Client: The target is a bacterial DUF5615 domain-containing protein: MKLLLDTCVWGGTRTPLVAAGYDVVWAGDWEADPGDEQILAMAYSESRILVTLDKDFGELAIVRGFPHCGIVRLVNLSSRQQASICLAVLKRYGEELQAGAIVTTELNRVRIRPAEEEPFN

The starting nanobody, numbered sequentially along its chain, is: QVQLVESGGGLVQAGGSLRLSCAASGSISSSYFMGWYRQAPGKQRDFLAVIASSGSALYADSVKGRFTISRDNAKNTAYLQMNSLKVEDTAVYYCAAIRVGYPRPSYWGQGTQVTVSS

The two are predicted to dock like this:
Amino acid sequence: MKLLLDTCVWGGTRTPLVAAGYDVVWAGDWEADPGDEQILAMAYSESRILVTLDKDFGELAIVRGFPHCGIVRLVNLSSRQQASICLAVLKRYGEELQAGAIVTTELNRVRIRPAEEEPFN
Amino acid sequence: QVQLVESGGGLVQAGGSLRLSCAASGSISSSYFMGWYRQAPGKQRDFLAVIASSGSALYADSVKGRFTISRDNAKNTAYLQMNSLKVEDTAVYYCAAIRVGYPRPSYWGQGTQVTVSS
């Protein structure tokens, strides 16, 4: 399973995710922040689940309806909690995320927006 | 039901330009993004660009700055202007329609071949 961590996600989150066998790219390694639209396009282009703290990806994906390969939004978590909660979400909801779901999670609360899919075309 | 027909493919020299068109049948106005993908022999189909009816667009990093997607809503047609073409741009190019709010294309065209010679 392939992940893109956006710039605001704690960089240390990468270590336990890689140890769990995920293919991880962290936008914080990049020379410049390309902005939310480009990050979404890069995640989609590489079939990566996008992990973010930022509600602005909800606007792009839900309100403006741009395509994506799944989004995990981490809310009100400490840096170390980002890693453990992200692992738990990926383990539990990995299939839904790969189908294009959006999962918003806090320490003790998870909200899932399932992917919409057209009947066979 | 939506059908997509690509045109404008062909043979072009490296450094040249080519413009692809995708004509959509049926009602594909504000309900759909129109998009372009390509597939080189032996490779997976790659995302290139999508455009909303508003004109808002996203591009894959590999083509940003060289390719421009545009859309004529009155004609139900999308275009891909490809500049500074390279041999590695050789592929079958596919038009797609993606329903707003959905993660994957609902409809695909048949594809048009683009061949870039050195």

Consultant: The structures are models, so every effect on binding is a prediction rather than a measurement.

Client: What do the binder substitutions L58K and Y107Q do?

Consultant: Leu58 in CDR2 and Tyr107 in CDR3 have no known partners, since the starting design has no dependable placement on the target. The variant ranks lower. Its placement is also uncertain, so contacts cannot explain why. The starting design remains our template, the best so far.

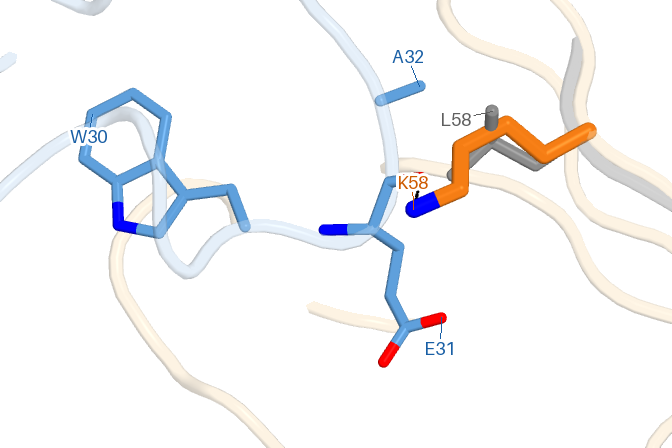
L58K near target Trp30, Glu31 and Ala32, with the old binder overlaid on the new pose; old side chains are gray, new ones orange and target residues blue. Each close-up shows one of several predicted models, with close polar atoms joined by dashes; only those that persist from model to model count as bonds in the text.

Client: What about Y32L with R99H?

Consultant: Tyr32 in CDR1 and Arg99 in CDR3 likewise have no established contacts. The predicted effect is about neutral. His99 rests against target Glu118 and Pro119, while Leu32 finds no consistent partner. Neither substitution is kept.

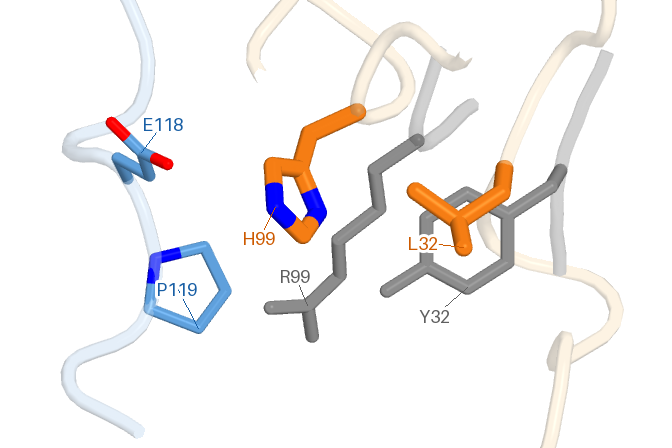
R99H and Y32L, with target Glu118 and Pro119.

Client: And F33A with Y107K?

Consultant: These replace aromatic residues in CDR1 and CDR3, again with no reliable contacts to go on. The result is a large predicted gain, and this variant becomes the template. The binder now has a credible pose, with Ala33 grazing target Gly65 and Lys107 making no lasting contact. Removing the phenyl ring may let the binder approach the target's backbone, though either substitution could be responsible.

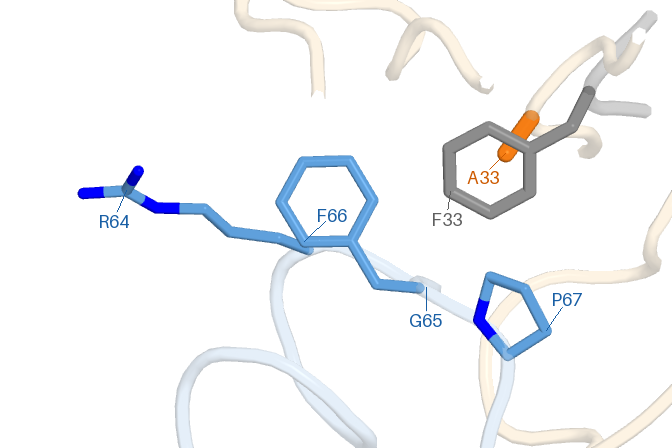
F33A beside target Arg64, Gly65, Phe66 and Pro67.

Client: How does A33N with V100P fare?

Consultant: Ala33 only brushes target Gly65, while Val100 in CDR3 packs against it. This pair ranks lower. Asn33 gains a hydrogen bond to the Gly65 backbone, but Pro100 makes only slight contact. The new bond may not repay the cost of stripping water from an amide, or the looser packing may matter.

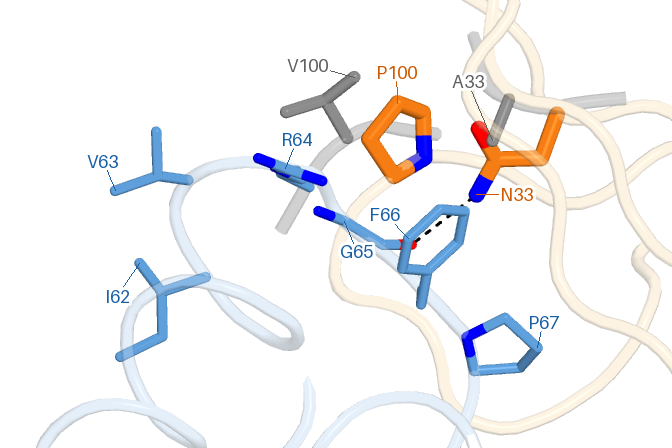
A33N and V100P along target Ile62 to Pro67.

Client: What happens with Y59V and P103R?

Consultant: Tyr59 in CDR2 lightly touches target Gln38 and Ala41. Pro103 in CDR3 packs against target His68 and Gly100 and shares a backbone hydrogen bond with His68. The predicted effect is strongly negative, and the pose becomes unreliable. A long, charged arginine may fit poorly where compact proline sits, although Val59 could contribute.

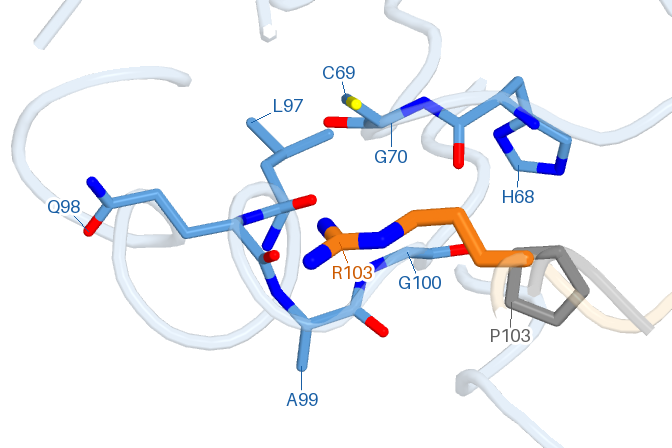
P103R overlaid on the earlier pose, near target His68, Cys69, Ala99 and Gly100.

Client: Suppose we combine L58R and Y59L?

Consultant: Leu58 lies against target Glu37, Ala41 and Phe66, and Tyr59 skims Gln38 and Ala41. The variant ranks far lower, with no trustworthy pose. Arginine might seem a natural partner for Glu37, but the rest of this patch is nonpolar and may not accept a charge. The effect of Leu59 cannot be separated out.

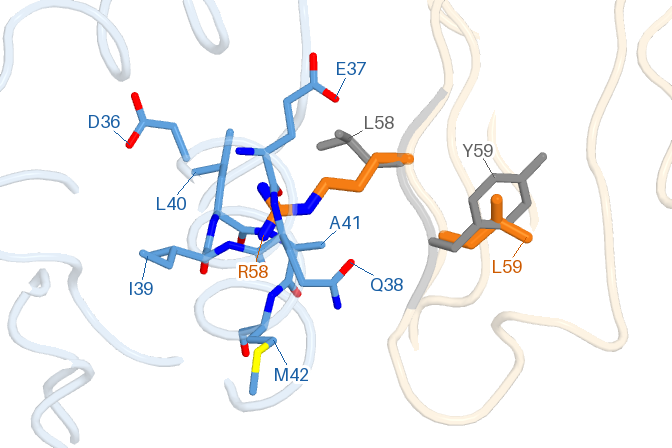
L58R and Y59L overlaid on the earlier pose, beside target Asp36 to Met42.

Client: What about I98H and P103G, both in CDR3?

Consultant: Ile98 just reaches target Gly65, and Pro103 has its contacts with His68 and Gly100. This is a predicted loss. His98 packs against target Pro67. Gly103 keeps the backbone bond to His68 but loses the packing, and binder Arg104 loses its hydrogen bond to the target's Ala99 backbone. Glycine's flexibility may loosen the loop.

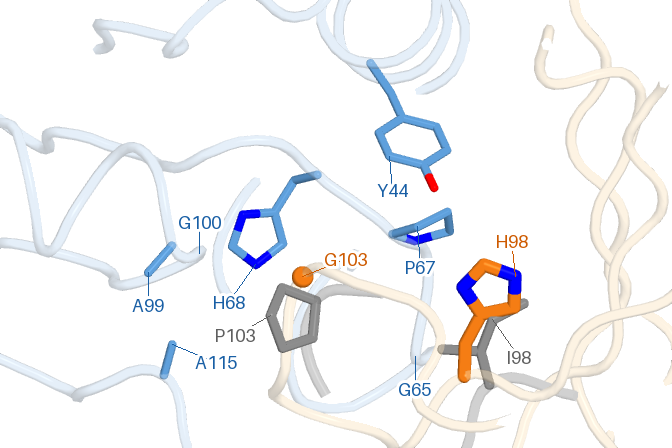
P103G and I98H, with target Gly65, Pro67, His68, Ala99 and Gly100.

Client: How do L58W and V100N compare with the template?

Consultant: Leu58 covers target Glu37, Ala41 and Phe66, while Val100 sits on Gly65. The predicted loss is large, and no clear pose remains. Tryptophan may be too bulky for its patch, or asparagine too polar to replace valine's packing.

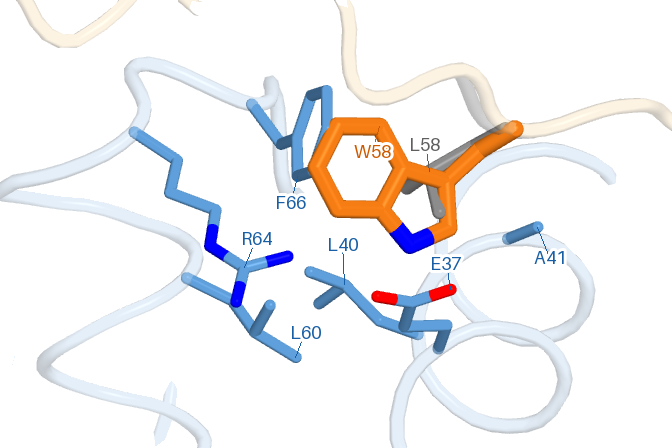
L58W overlaid on the earlier pose, near target Glu37, Leu40, Ala41 and Phe66.

Client: And A33I with S56A?

Consultant: Ala33 grazes target Gly65, and Ser56 in CDR2 grazes Arg64 and Phe66. The variant ranks lower. Yet Ile33 packs against Gly65 and Phe66, Ala56 keeps the same light contacts, and framework Phe47 gains contact with target Ser45. The contacts do not account for this, though both larger replacements for Ala33 have now appeared in losing pairs.

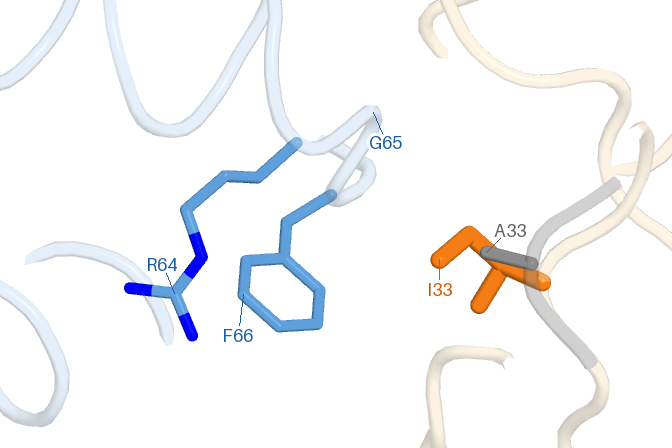
A33I beside target Arg64, Gly65 and Phe66.

Client: What do G101P and Y102F do?

Consultant: In CDR3, Gly101 brushes target Ala61, Ile62, Gly65 and Arg113, while Tyr102 packs against Glu116. The predicted effect is positive, making this the new template. Pro101 packs on target Ala115 and takes over the backbone bond to His68 from Pro103. Phe102 spreads across Ala115, Glu116 and Glu117.

Elsewhere, binder Phe47, Ala52 and Ser54 gain contacts, while Tyr37 and Val50 lose their packing on target Tyr44 and Phe66, respectively. Proline may stiffen the loop in a useful shape, but the credit belongs to the pair.

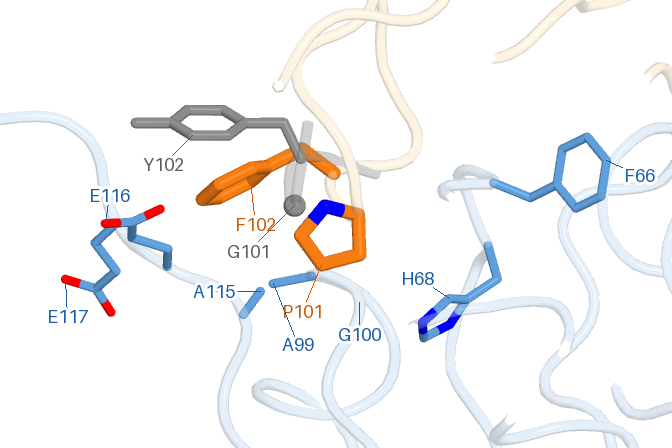
Y102F and G101P, with the old binder overlaid on the new pose, near target His68 and Ala115 to Glu117.

Client: What about Y59H with P103I?

Consultant: The backbone of Tyr59 now hydrogen-bonds to target Gln38. Pro103 packs against target Cys69 and Ala99, and its backbone bonds to Tyr44. The variant ranks much lower and has no convincing pose. Backbone bonds could in principle survive either substitution, so a change in loop shape or side-chain fit is a plausible cause.

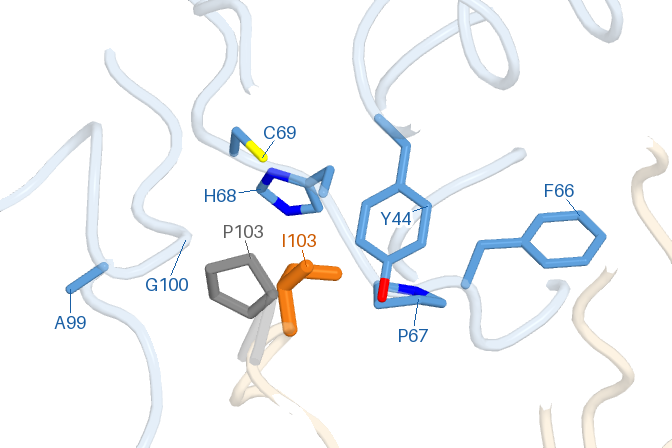
P103I overlaid on the earlier pose, near target Tyr44, Cys69 and Ala99.

Client: And V100I with P103G?

Consultant: Val100 lies along target Gly65, Phe66 and Pro67, while Pro103 meets Tyr44, Cys69 and Ala99. The predicted effect is sharply negative, leaving the placement uncertain. Isoleucine's extra carbon may crowd a close fit, and glycine removes proline's constraint on the backbone.

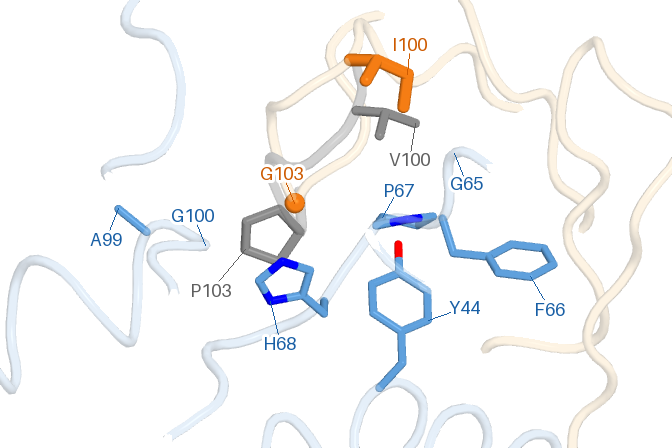
P103G and V100I overlaid on the earlier pose, near target Tyr44 and Gly65 to His68.

Client: How about R99M with P103I?

Consultant: Arg99 lightly touches target Glu117 and Glu118, and Pro103 has those same three partners. Here the predicted loss is large, again without a reliable pose. Methionine removes a positive charge beside an acidic stretch. Every variant replacing Pro103 has also ranked lower, which suggests its ring matters, although it is never changed alone.

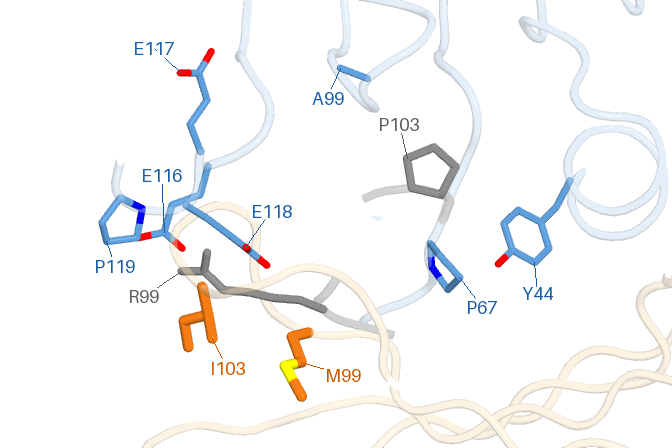
P103I and R99M overlaid on the earlier pose, near target Tyr44, Ala99 and Glu116 to Pro119.

Client: What comes of Y59D and F102T?

Consultant: Tyr59 has its backbone bond to target Gln38, and Phe102 covers Ala115 to Glu117. This variant ranks far lower. Asp59 merely skims Gln38 and Ala41, and Thr102 only grazes target Pro67, Ala99 and Glu116. Binder Ala52 loses its packing on Gly65, while Ser54 and Lys64 lose hydrogen bonds to target Arg64 and Gln38, respectively. Threonine probably cannot replace the ring's broad surface, and aspartate may be unwelcome near target Glu37.

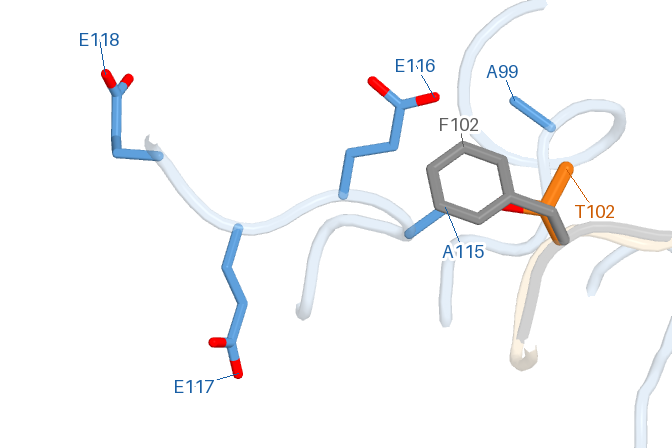
F102T with target Ala99 and Ala115 to Glu118.

Client: What about L58G with V100P?

Consultant: Leu58 packs against target Glu37, Leu40, Ala41 and Phe66, and Val100 against Gly65 to Pro67. The pair brings a predicted gain and becomes the template. The pose shifts, leaving Gly58 in light contact and Pro100 against target Val63 and Gly65. Binder Ala33, Tyr37 and Phe47 gain packing on target Gly65, Tyr44 and Ala41, respectively, while Ala52, Ser54 and Ser56 give up contacts with Gly65 or Arg64.

Removing leucine may let the framework settle closer. V100P ranked lower alongside A33N on an earlier template, so its value may depend on context.

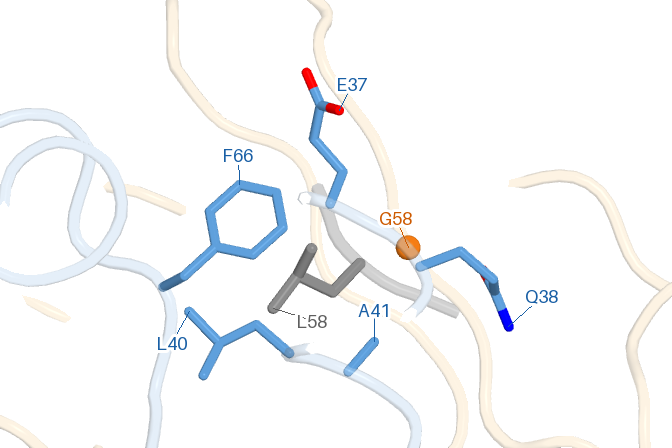
L58G with target Glu37, Gln38, Leu40, Ala41 and Phe66.

Client: And Y59N with S106T?

Consultant: Tyr59 still bonds through its backbone to target Gln38, while Ser106 in CDR3 packs against and hydrogen-bonds to Glu118. The ranking is essentially unchanged, so the template stays. Asn59 preserves the backbone bond, suggesting the ring is dispensable here, but Thr106 only brushes Glu118. Binder Pro101 gains packing on target Glu116, perhaps offsetting what Lys64 and Arg99 lose on Gln38 and Glu118.

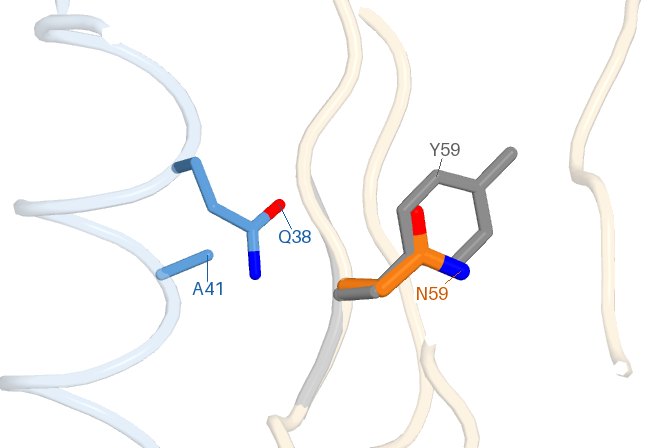
Y59N beside target Gln38 and Ala41.

Client: What do V50I and G58S do?

Consultant: Val50 in CDR2 packs against target Phe66 and Pro67, while Gly58 skims Glu37, Gln38, Ala41 and Phe66. The predicted effect is strongly negative. Ile50 keeps valine's partners and Ser58 packs on Glu37. However, binder Phe47 and Ser56 lose packing on target Ser45 and Glu37, and Arg104 loses its bond to the Gln98 backbone. Even small additions may wedge this snug interface apart.

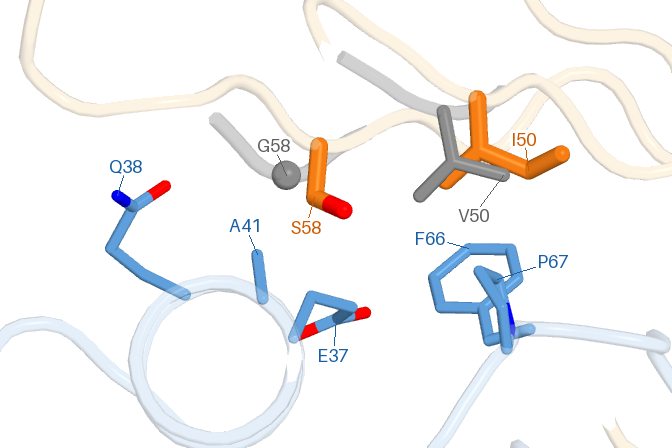
G58S and V50I, with target Glu37, Gln38, Ala41, Phe66 and Pro67.

Client: Which design is best overall?

Consultant: The one carrying F33A, L58G, V100P, G101P, Y102F and Y107K. It ranks far higher than the start and has a confidently modelled interface.

Its sequence is: QVQLVESGGGLVQAGGSLRLSCAASGSISSSYAMGWYRQAPGKQRDFLAVIASSGSAGYADSVKGRFTISRDNAKNTAYLQMNSLKVEDTAVYYCAAIRPPFPRPSKWGQGTQVTVSS

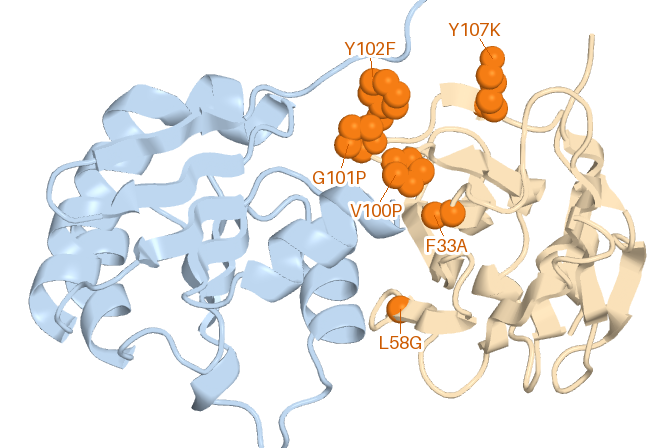
The final complex, with the target pale blue, the binder pale orange and side chains that differ from the start as orange spheres.

Client: So what does this target want from a binder?

Consultant: The predictions favor compact, mostly nonpolar residues against the target's Ile62 to Pro67 stretch, supplied by binder Ala33, Val50, Ala52, Ile98, Pro100 and Pro101. Framework aromatics Tyr37 and Phe47 meet the helix around target Tyr44. Nearby, the favored arrangement has glycine at binder position 58, Ser56 bonding to target Arg64, and the backbone of position 59 bonding to Gln38.

In CDR3, they favor Pro103 against target His68, with Arg104 bonding to the backbone of Gln98 and Ala99. The acidic Glu116 to Glu118 stretch suits an aromatic ring at binder position 102, a salt bridge from Arg99 and a hydrogen bond from Ser106.

Because the substitutions come in pairs, individual preferences remain inferences. With that caution, the predictions argue against enlarging binder positions 33 or 50, putting bulky aromatic or charged residues at 58, placing an acid at 59, shrinking the ring at 102 to a small polar group, or replacing Pro103.